A serine at the start of a helix marks this site on the acyl carrier protein of an unclassified Streptomyces. In this family, it normally carries the phosphopantetheine arm.

Target sequence: MDPIFSTVVTCLHKVLAREVPIEPETSIISDLGLDSLQMIELLLTVEDALQVELDFENMDMDCLESVDAFCRFVSTKG

Starting nanobody: QVQLVESGGGLVQVGGSLRLSCVVSGSIFRVAIVGWYRQAPGKRREMVADIDMFLKLNYAGSVKGRFTISRDNAKKTSYLQMNNVKPEDTGVYYCRLLFRSVYWGQGTQVTVSS

This is the structural model for those sequences.
């Protein structure tokens, strides 16, 4: 079990306020439909849960095409 | 550390045009909601326009069709193009950034003269 993946799923469920099936290939934008406020909440919630500072300046929006890609972004520290 | 610096304000004649700029220092620009607000003398600060990380636009009804907000993520800069300005557009224009908290610039004065 990848602890980053399970943490991100937990954060997504919290932000969505519902438990939907989430797979590594699930798209955060097109499948889950987060708007900009929900995206900001997700980013902050992940930072808090993992106690990290995410690299927003270099964030490639392609990382939102799948949860797996987002987890790789979250694993990067700058 | 997040700092917002507005520029481009000044005196403009009724019906004229002016372009405001907001340069942001800080890593959060790319993901934040960027907005322009204004405060006329004796009035509360009000929303003019904002744009989010997905480029979704919102405008106050009083400026729709006349003002255009944009963002340049590479330059960490937001622009407010003000066209066909009216006397009621006079005020201090503030850049606003929303992410973890709300950040404000110092403001830039726009004065519309007849």
């Amino acid at each position: 079990m990848d602890p980053i993946f399970s943490t991100v799923v937990t954060c997504l469920h919290k932000v969505l306020a519902r438990e939907v099936p989430i797979e590594p290939e699930t798209s955060i934008i097109s499948d889950l439909g987060l708007d900009s406020l929900q995206m900001i909440e997700l980013l902050l919630t992940v930072e808090d849960a993992l106690q990290v500072e995410l690299d927003f300046e270099n964030m490639d929006m392609d990382c939102l095409e799948s949860v797996d890609a987002f987890c790789r972004f979250v694993s990067t520290k700058g | 550390q997040v700092q917002l610096v507005e520029s481009g304000g000044g005196l403009v004649q009724v019906g004229g045009s002016l372009r405001l700029s907001c340069v942001v220092s800080g890593s959060i620009f790319r993901v934040a909601i960027v907005g322009w607000y204004r405060q006329a003398p004796g009035k509360r600060r009000e929303m003019v326009a904002d744009i989010d990380m997905f480029l979704k636009l919102n405008y106050a009804g009083s400026v729709k069709g006349r003002f255009t907000i944009s963002r340049d993520n590479a330059k960490k800069t937001s622009y407010l193009q003000m066209n066909n300005v009216k006397p009621e557009d006079t005020g201090v224009y503030y850049c606003r950034l929303l992410f973890r908290s709300v950040y404000w610039g110092q403001g830039t004065q726009v004065t519309v003269s007849s």

That serine, target Ser36, borders a hydrophobic patch with glutamates at its rim. The binder approaches with its loops CDR1, CDR2 and CDR3. Numbering is sequential along each chain, without an antibody scheme. All structures and binding outcomes here come from computation, not measurement. Each candidate is compared with the reference, the best design so far, and its swaps carry forward only if it ranks better.

## Candidate 1

Problem: What do Val31Leu in CDR1 and Phe99Met in CDR3 do?

Solution: The candidate ranks worse. Leu31 extends to target Met59 and Met61, but where Phe99 covered target Ile40, Leu44 and Phe56, methionine keeps only Ile40. A flexible chain may replace the broad ring poorly.

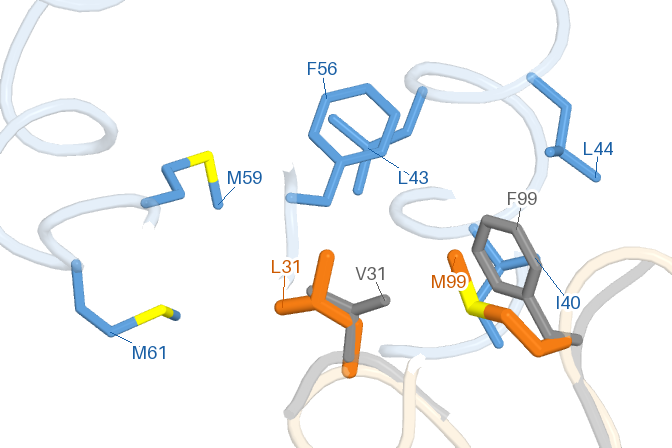
Val31Leu and Phe99Met near target Ile40 and Phe56, with old side chains gray, new ones orange and target residues blue. Dashes in these pictures mark polar contacts in a single prediction; the text counts only contacts that most of the models share.

## Candidate 2

Problem: How does Val31Phe fare with Asp52Tyr in CDR2?

Solution: The modelled interface deteriorates sharply. Phe31 reaches target Met59 and Met61, but Tyr52 rests against target Ser36 without aspartate's hydrogen bond. That loss, or crowding by the rings, could be responsible.

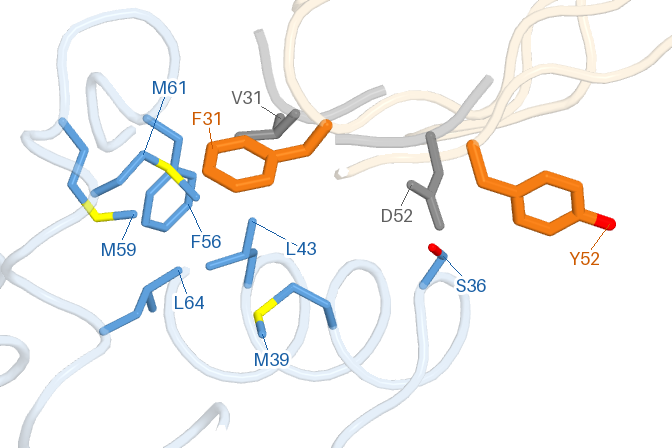
Val31Phe and Asp52Tyr with target Ser36, Leu43 and Phe56.

## Candidate 3

Problem: What follows from Asp52Asn and Met53Leu in CDR2, plus Phe99Leu?

Solution: The predicted effect is negative. Asn52 still hydrogen-bonds to target Ser36, and Leu53 still meets target Met39 and Met61. Leu99 only grazes target Ile40, making the missing ring the likeliest cause.

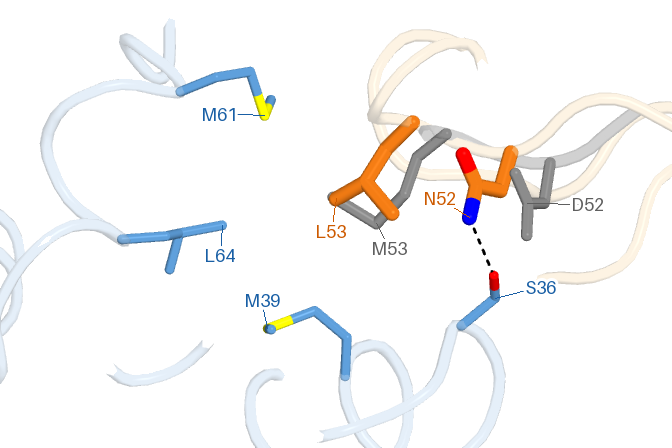
Met53Leu and Asp52Asn beside target Ser36, Met39 and Met61.

## Candidate 4

Problem: What about Ser27Arg and Arg30Ile in CDR1, with Asp52Leu?

Solution: This ranks far worse, and the binder cannot be placed reliably. In the reference, Arg30 lies against target Met61 and Asp52 bonds to target Ser36. Leucine's side chain cannot hydrogen-bond, but the cause remains unresolved.

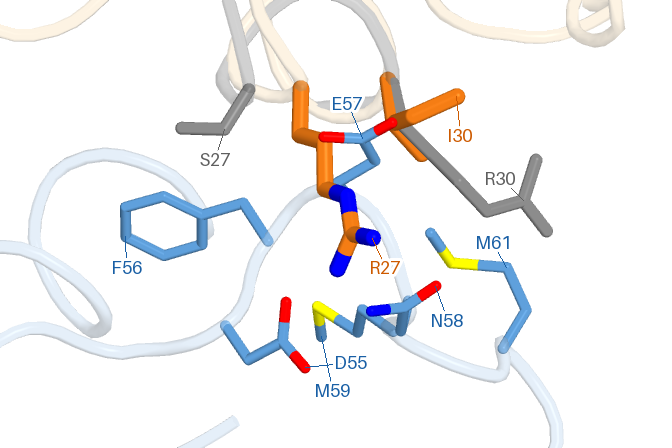
Ser27Arg and Arg30Ile laid onto the earlier pose, near target Glu57 and Met61.

## Candidate 5

Problem: How does Ser27Asn combine with Leu98Trp and Arg100Gln in CDR3?

Solution: The modelled interface improves, and this becomes the reference. Glancing contacts turn into packing, for Asn27 against target Glu57 and for Trp98 against target Leu37 and Ile40. Gln100 stays on target Leu44 but gives up the salt bridge to target Glu47. The added packing may outweigh that loss.

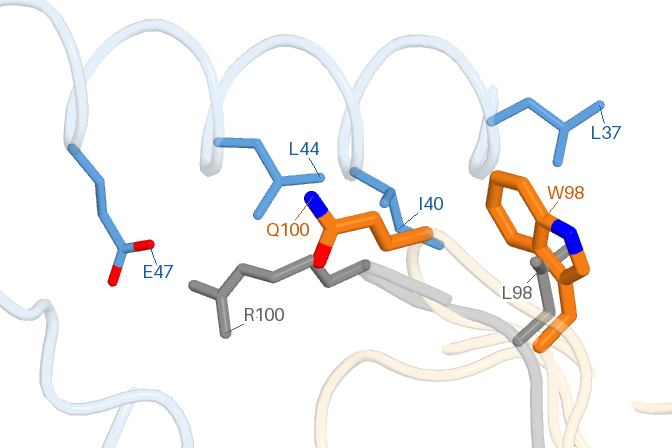
Arg100Gln and Leu98Trp with target Leu37, Ile40, Leu44 and Glu47.

## Candidate 6

Problem: What happens when CDR1 takes Asn27Gln, Ile28Phe and Arg30Gln?

Solution: It ranks worse. Gln27 and Gln30 hydrogen-bond to the target backbone, and Phe28 settles against target Phe56. These gains perhaps fail to replace Arg30's packing along target Phe56, Glu57 and Met61.

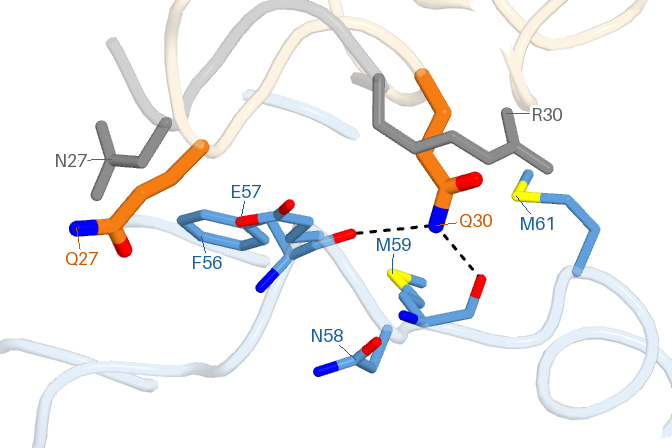
Arg30Gln and Asn27Gln near target Phe56, Glu57 and Met59.

## Candidate 7

Problem: What comes of Ile33Val, Phe54Leu and Phe99Val, one in each loop?

Solution: The predicted effect is strongly negative, with no dependable placement. Previously Ile33 met target Leu37, Phe54 lay among target Ile29, Met39 and their neighbours, and Phe99 covered target Ile40, Leu44 and Phe56. Shrinking all three may remove too much hydrophobic surface.

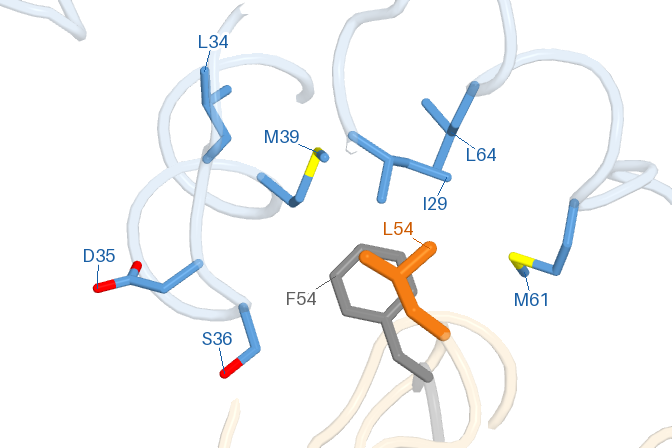
Phe54Leu among target Ile29, Met39 and Leu64.

## Candidate 8

Problem: Where do Ile28Phe and Met53Trp leave the design?

Solution: It ranks much worse. Phe28 meets target Phe56, and Trp53 adds target Met59 and Leu64 to methionine's partners. Binder Arg30, however, trades its packing for a hydrogen bond to the target backbone, suggesting that the added bulk displaces it.

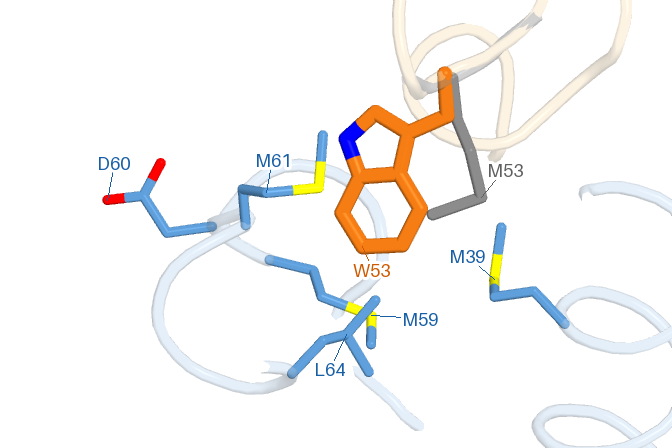
Met53Trp with target Met39, Met59, Met61 and Leu64.

## Candidate 9

Problem: What results from Phe54Leu with the reversion Trp98Leu?

Solution: The candidate ranks better and becomes the reference. Leu54 keeps target Ile29, Met39 and Met61 while releasing Asp35, Ser36 and Leu64, and Leu98 only brushes the target. These reduced contacts do not explain the gain. The result does suggest that candidate 7 suffered from its valines.

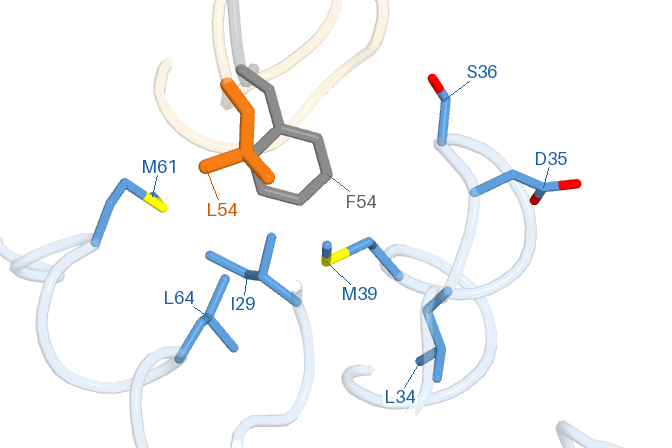
Phe54Leu beside target Ile29, Met39 and Met61.

## Candidate 10

Problem: How do Gly26Phe and Arg30Tyr in CDR1 fare with Leu98Phe?

Solution: The modelled interface deteriorates greatly. Phe98 engages target Leu37 and Ile40, but Phe26 finds no lasting partner, and Tyr30 leaves target Met61 for Phe56 and Glu57. Binder framework Lys76 loses its salt bridge to target Glu57, possibly because the rings rearrange CDR1.

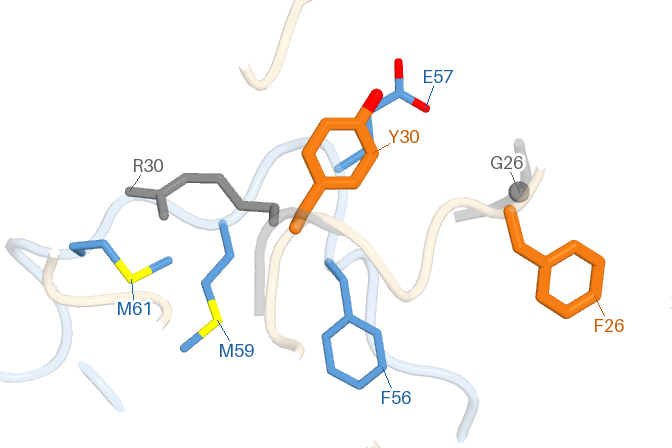
Arg30Tyr and Gly26Phe near target Phe56, Glu57 and Met61.

## Candidate 11

Problem: What is the effect of Asn27Trp and Arg30Phe?

Solution: The design ranks far worse and has no trustworthy pose. Asn27 had only skimmed the target, while Arg30 lay on target Met61. Large rings and a lost positive charge may suit this acidic edge poorly.

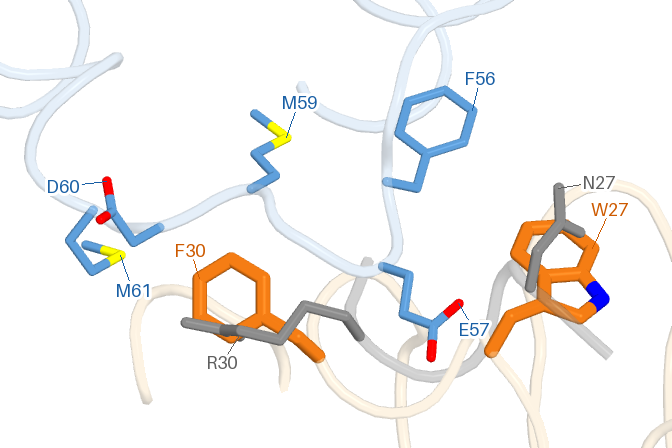
Arg30Phe and Asn27Trp with target Glu57, Asp60 and Met61.

## Candidate 12

Problem: What do Asn27Arg and Ile28Thr in CDR1 do alongside Leu55Gly in CDR2?

Solution: The predicted effect is positive, and all three carry forward. Where asparagine made little contact, Arg27 forms salt bridges with target Glu47 and Glu53, lies against target Phe56 and hydrogen-bonds to the backbone of target Leu54. Thr28 closes on target Phe56, and binder Met53 gains target Ile40 and Leu43. Binder position 55 has no stable contact before or after. Charge pairing plausibly drives the gain, though no swap is isolated.

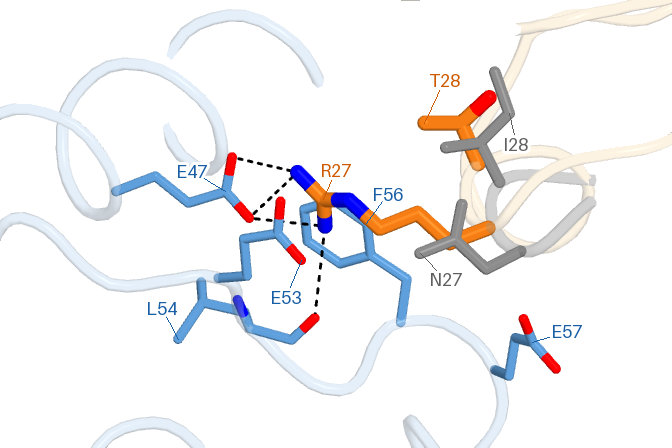
Asn27Arg and Ile28Thr with target Glu47, Glu53 and Phe56.

## Candidate 13

Problem: How do Arg27Tyr, Leu54Ile and Phe99Lys compare?

Solution: Together they rank far worse. Tyr27 loses the salt bridges, Ile54 loses target Met61, and Lys99 retains only target Leu44. Positive charge leaves an acidic region and appears at a hydrophobic one, probably a mismatch in both places.

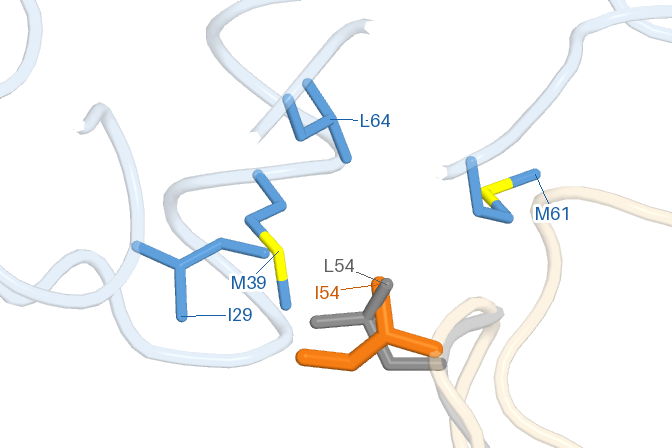
Leu54Ile near target Ile29, Met39 and Met61.

## Candidate 14

Problem: What about Ala32Ile in CDR1, with Leu98Ser and Phe99Glu?

Solution: A large negative effect is predicted, and the binder's placement is uncertain. Ala32 and Leu98 were marginal contacts, whereas Phe99 covered target Ile40, Leu43, Leu44 and Phe56. Burying a carboxylate there is probably costly.

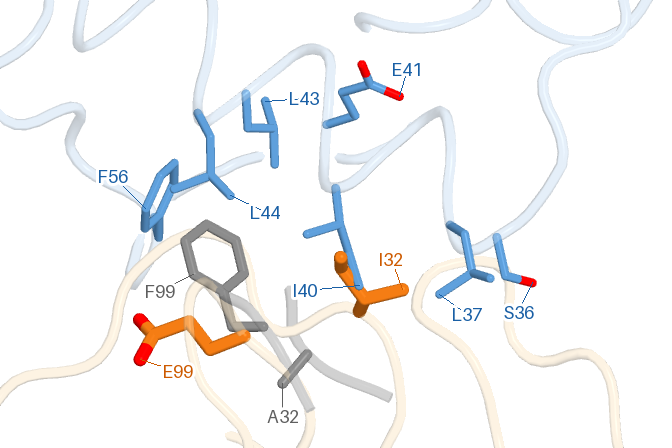
Phe99Glu and Ala32Ile laid onto the earlier pose, near target Ile40, Leu43 and Leu44.

## Candidate 15

Problem: What changes with Gly26Ala, Val31Ala and Leu54Gln?

Solution: The modelled interface deteriorates. Ala26 has no steady partner, Ala31 loses target Leu43, and Gln54 loses target Ile29 and Met39. The shorter chain at 31 and the polar one at 54 appear to leave hydrophobic surface uncovered.

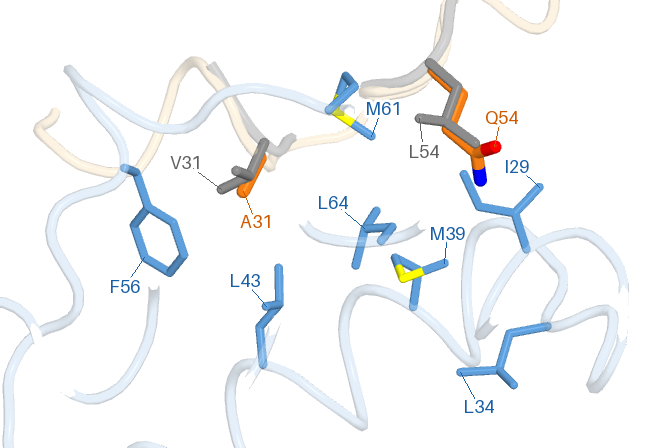
Leu54Gln and Val31Ala with target Ile29, Met39 and Leu43.

## Candidate 16

Problem: How do the conservative swaps Arg30Lys and Val31Ile fare?

Solution: The pair ranks worse. Lys30 gains hydrogen bonds to the target backbone but leaves target Phe56, while Ile31 keeps valine's partners. Binder Thr28 and Phe99 lose target Phe56 and Leu43 respectively, so even small shape changes may disturb neighbours.

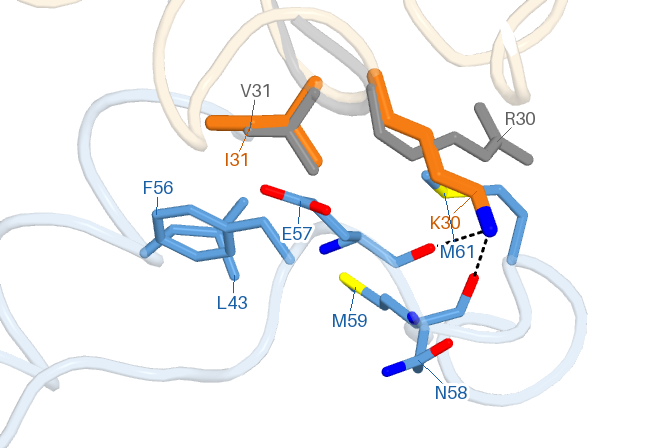
Arg30Lys and Val31Ile near target Leu43, Phe56 and Glu57.

## Candidate 17

Problem: What follows from Arg27Lys, Leu54Tyr and Phe99Trp?

Solution: The modelled interface deteriorates severely. Lys27 keeps the charge but loses arginine's salt bridges, suggesting that reach and geometry matter. Tyr54 trades target Met39 for Asp35, Ser36 and a hydrogen bond to the target backbone. Trp99 keeps phenylalanine's partners, though its bulk could contribute.

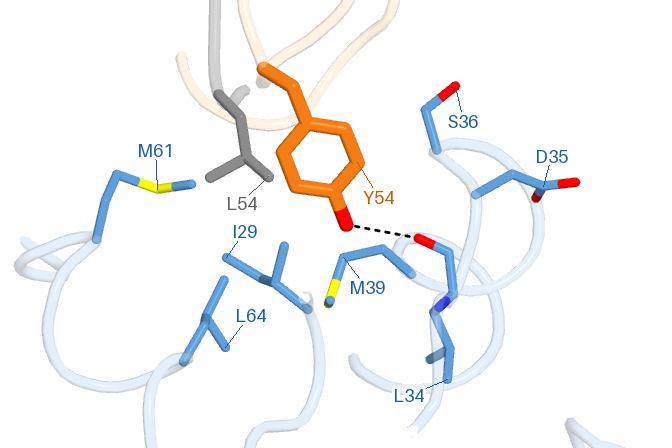
Leu54Tyr among target Leu34, Asp35, Ser36 and Met39.

## What the target wants

Candidate 12 is the best design overall, ranking far better than the start, with a confidently predicted interface. It carries Ser27Arg, Ile28Thr, Phe54Leu, Leu55Gly and Arg100Gln.

Final sequence: QVQLVESGGGLVQVGGSLRLSCVVSGRTFRVAIVGWYRQAPGKRREMVADIDMLGKLNYAGSVKGRFTISRDNAKKTSYLQMNNVKPEDTGVYYCRLLFQSVYWGQGTQVTVSS

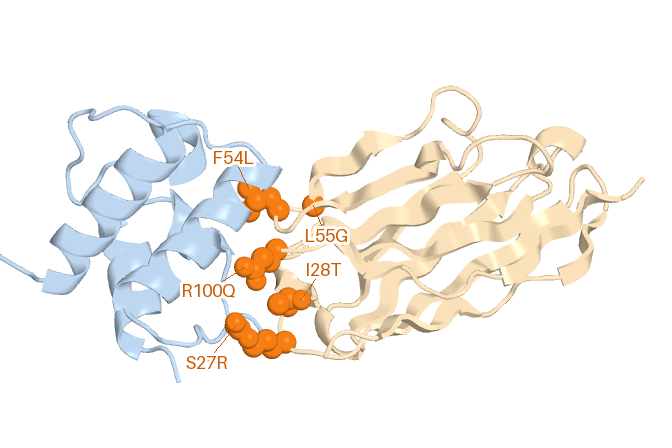
The final complex, target pale blue and binder pale orange, with side chains that differ from the start as orange spheres.

The predictions favor a closely fitted hydrophobic centre: binder Phe99 over target Ile40, Leu43, Leu44 and Phe56, compact Val31 beside it, and medium-sized Met53 and Leu54 against target Met39 and Met61. Binder Ile33 covers target Leu37 and Ile40.

At the rim, they favor Arg27 reaching target Glu47 and Glu53, Lys76 pairing with target Glu57, Arg30 lying along target Phe56 and Met61, and Asp52 hydrogen-bonding to target Ser36.

They disfavor smaller or charged residues at binder position 99, polar ones at 54, added rings in CDR1, and replacing Arg30, Val31 or Asp52. Because every candidate combines swaps, each single-position preference remains an inference.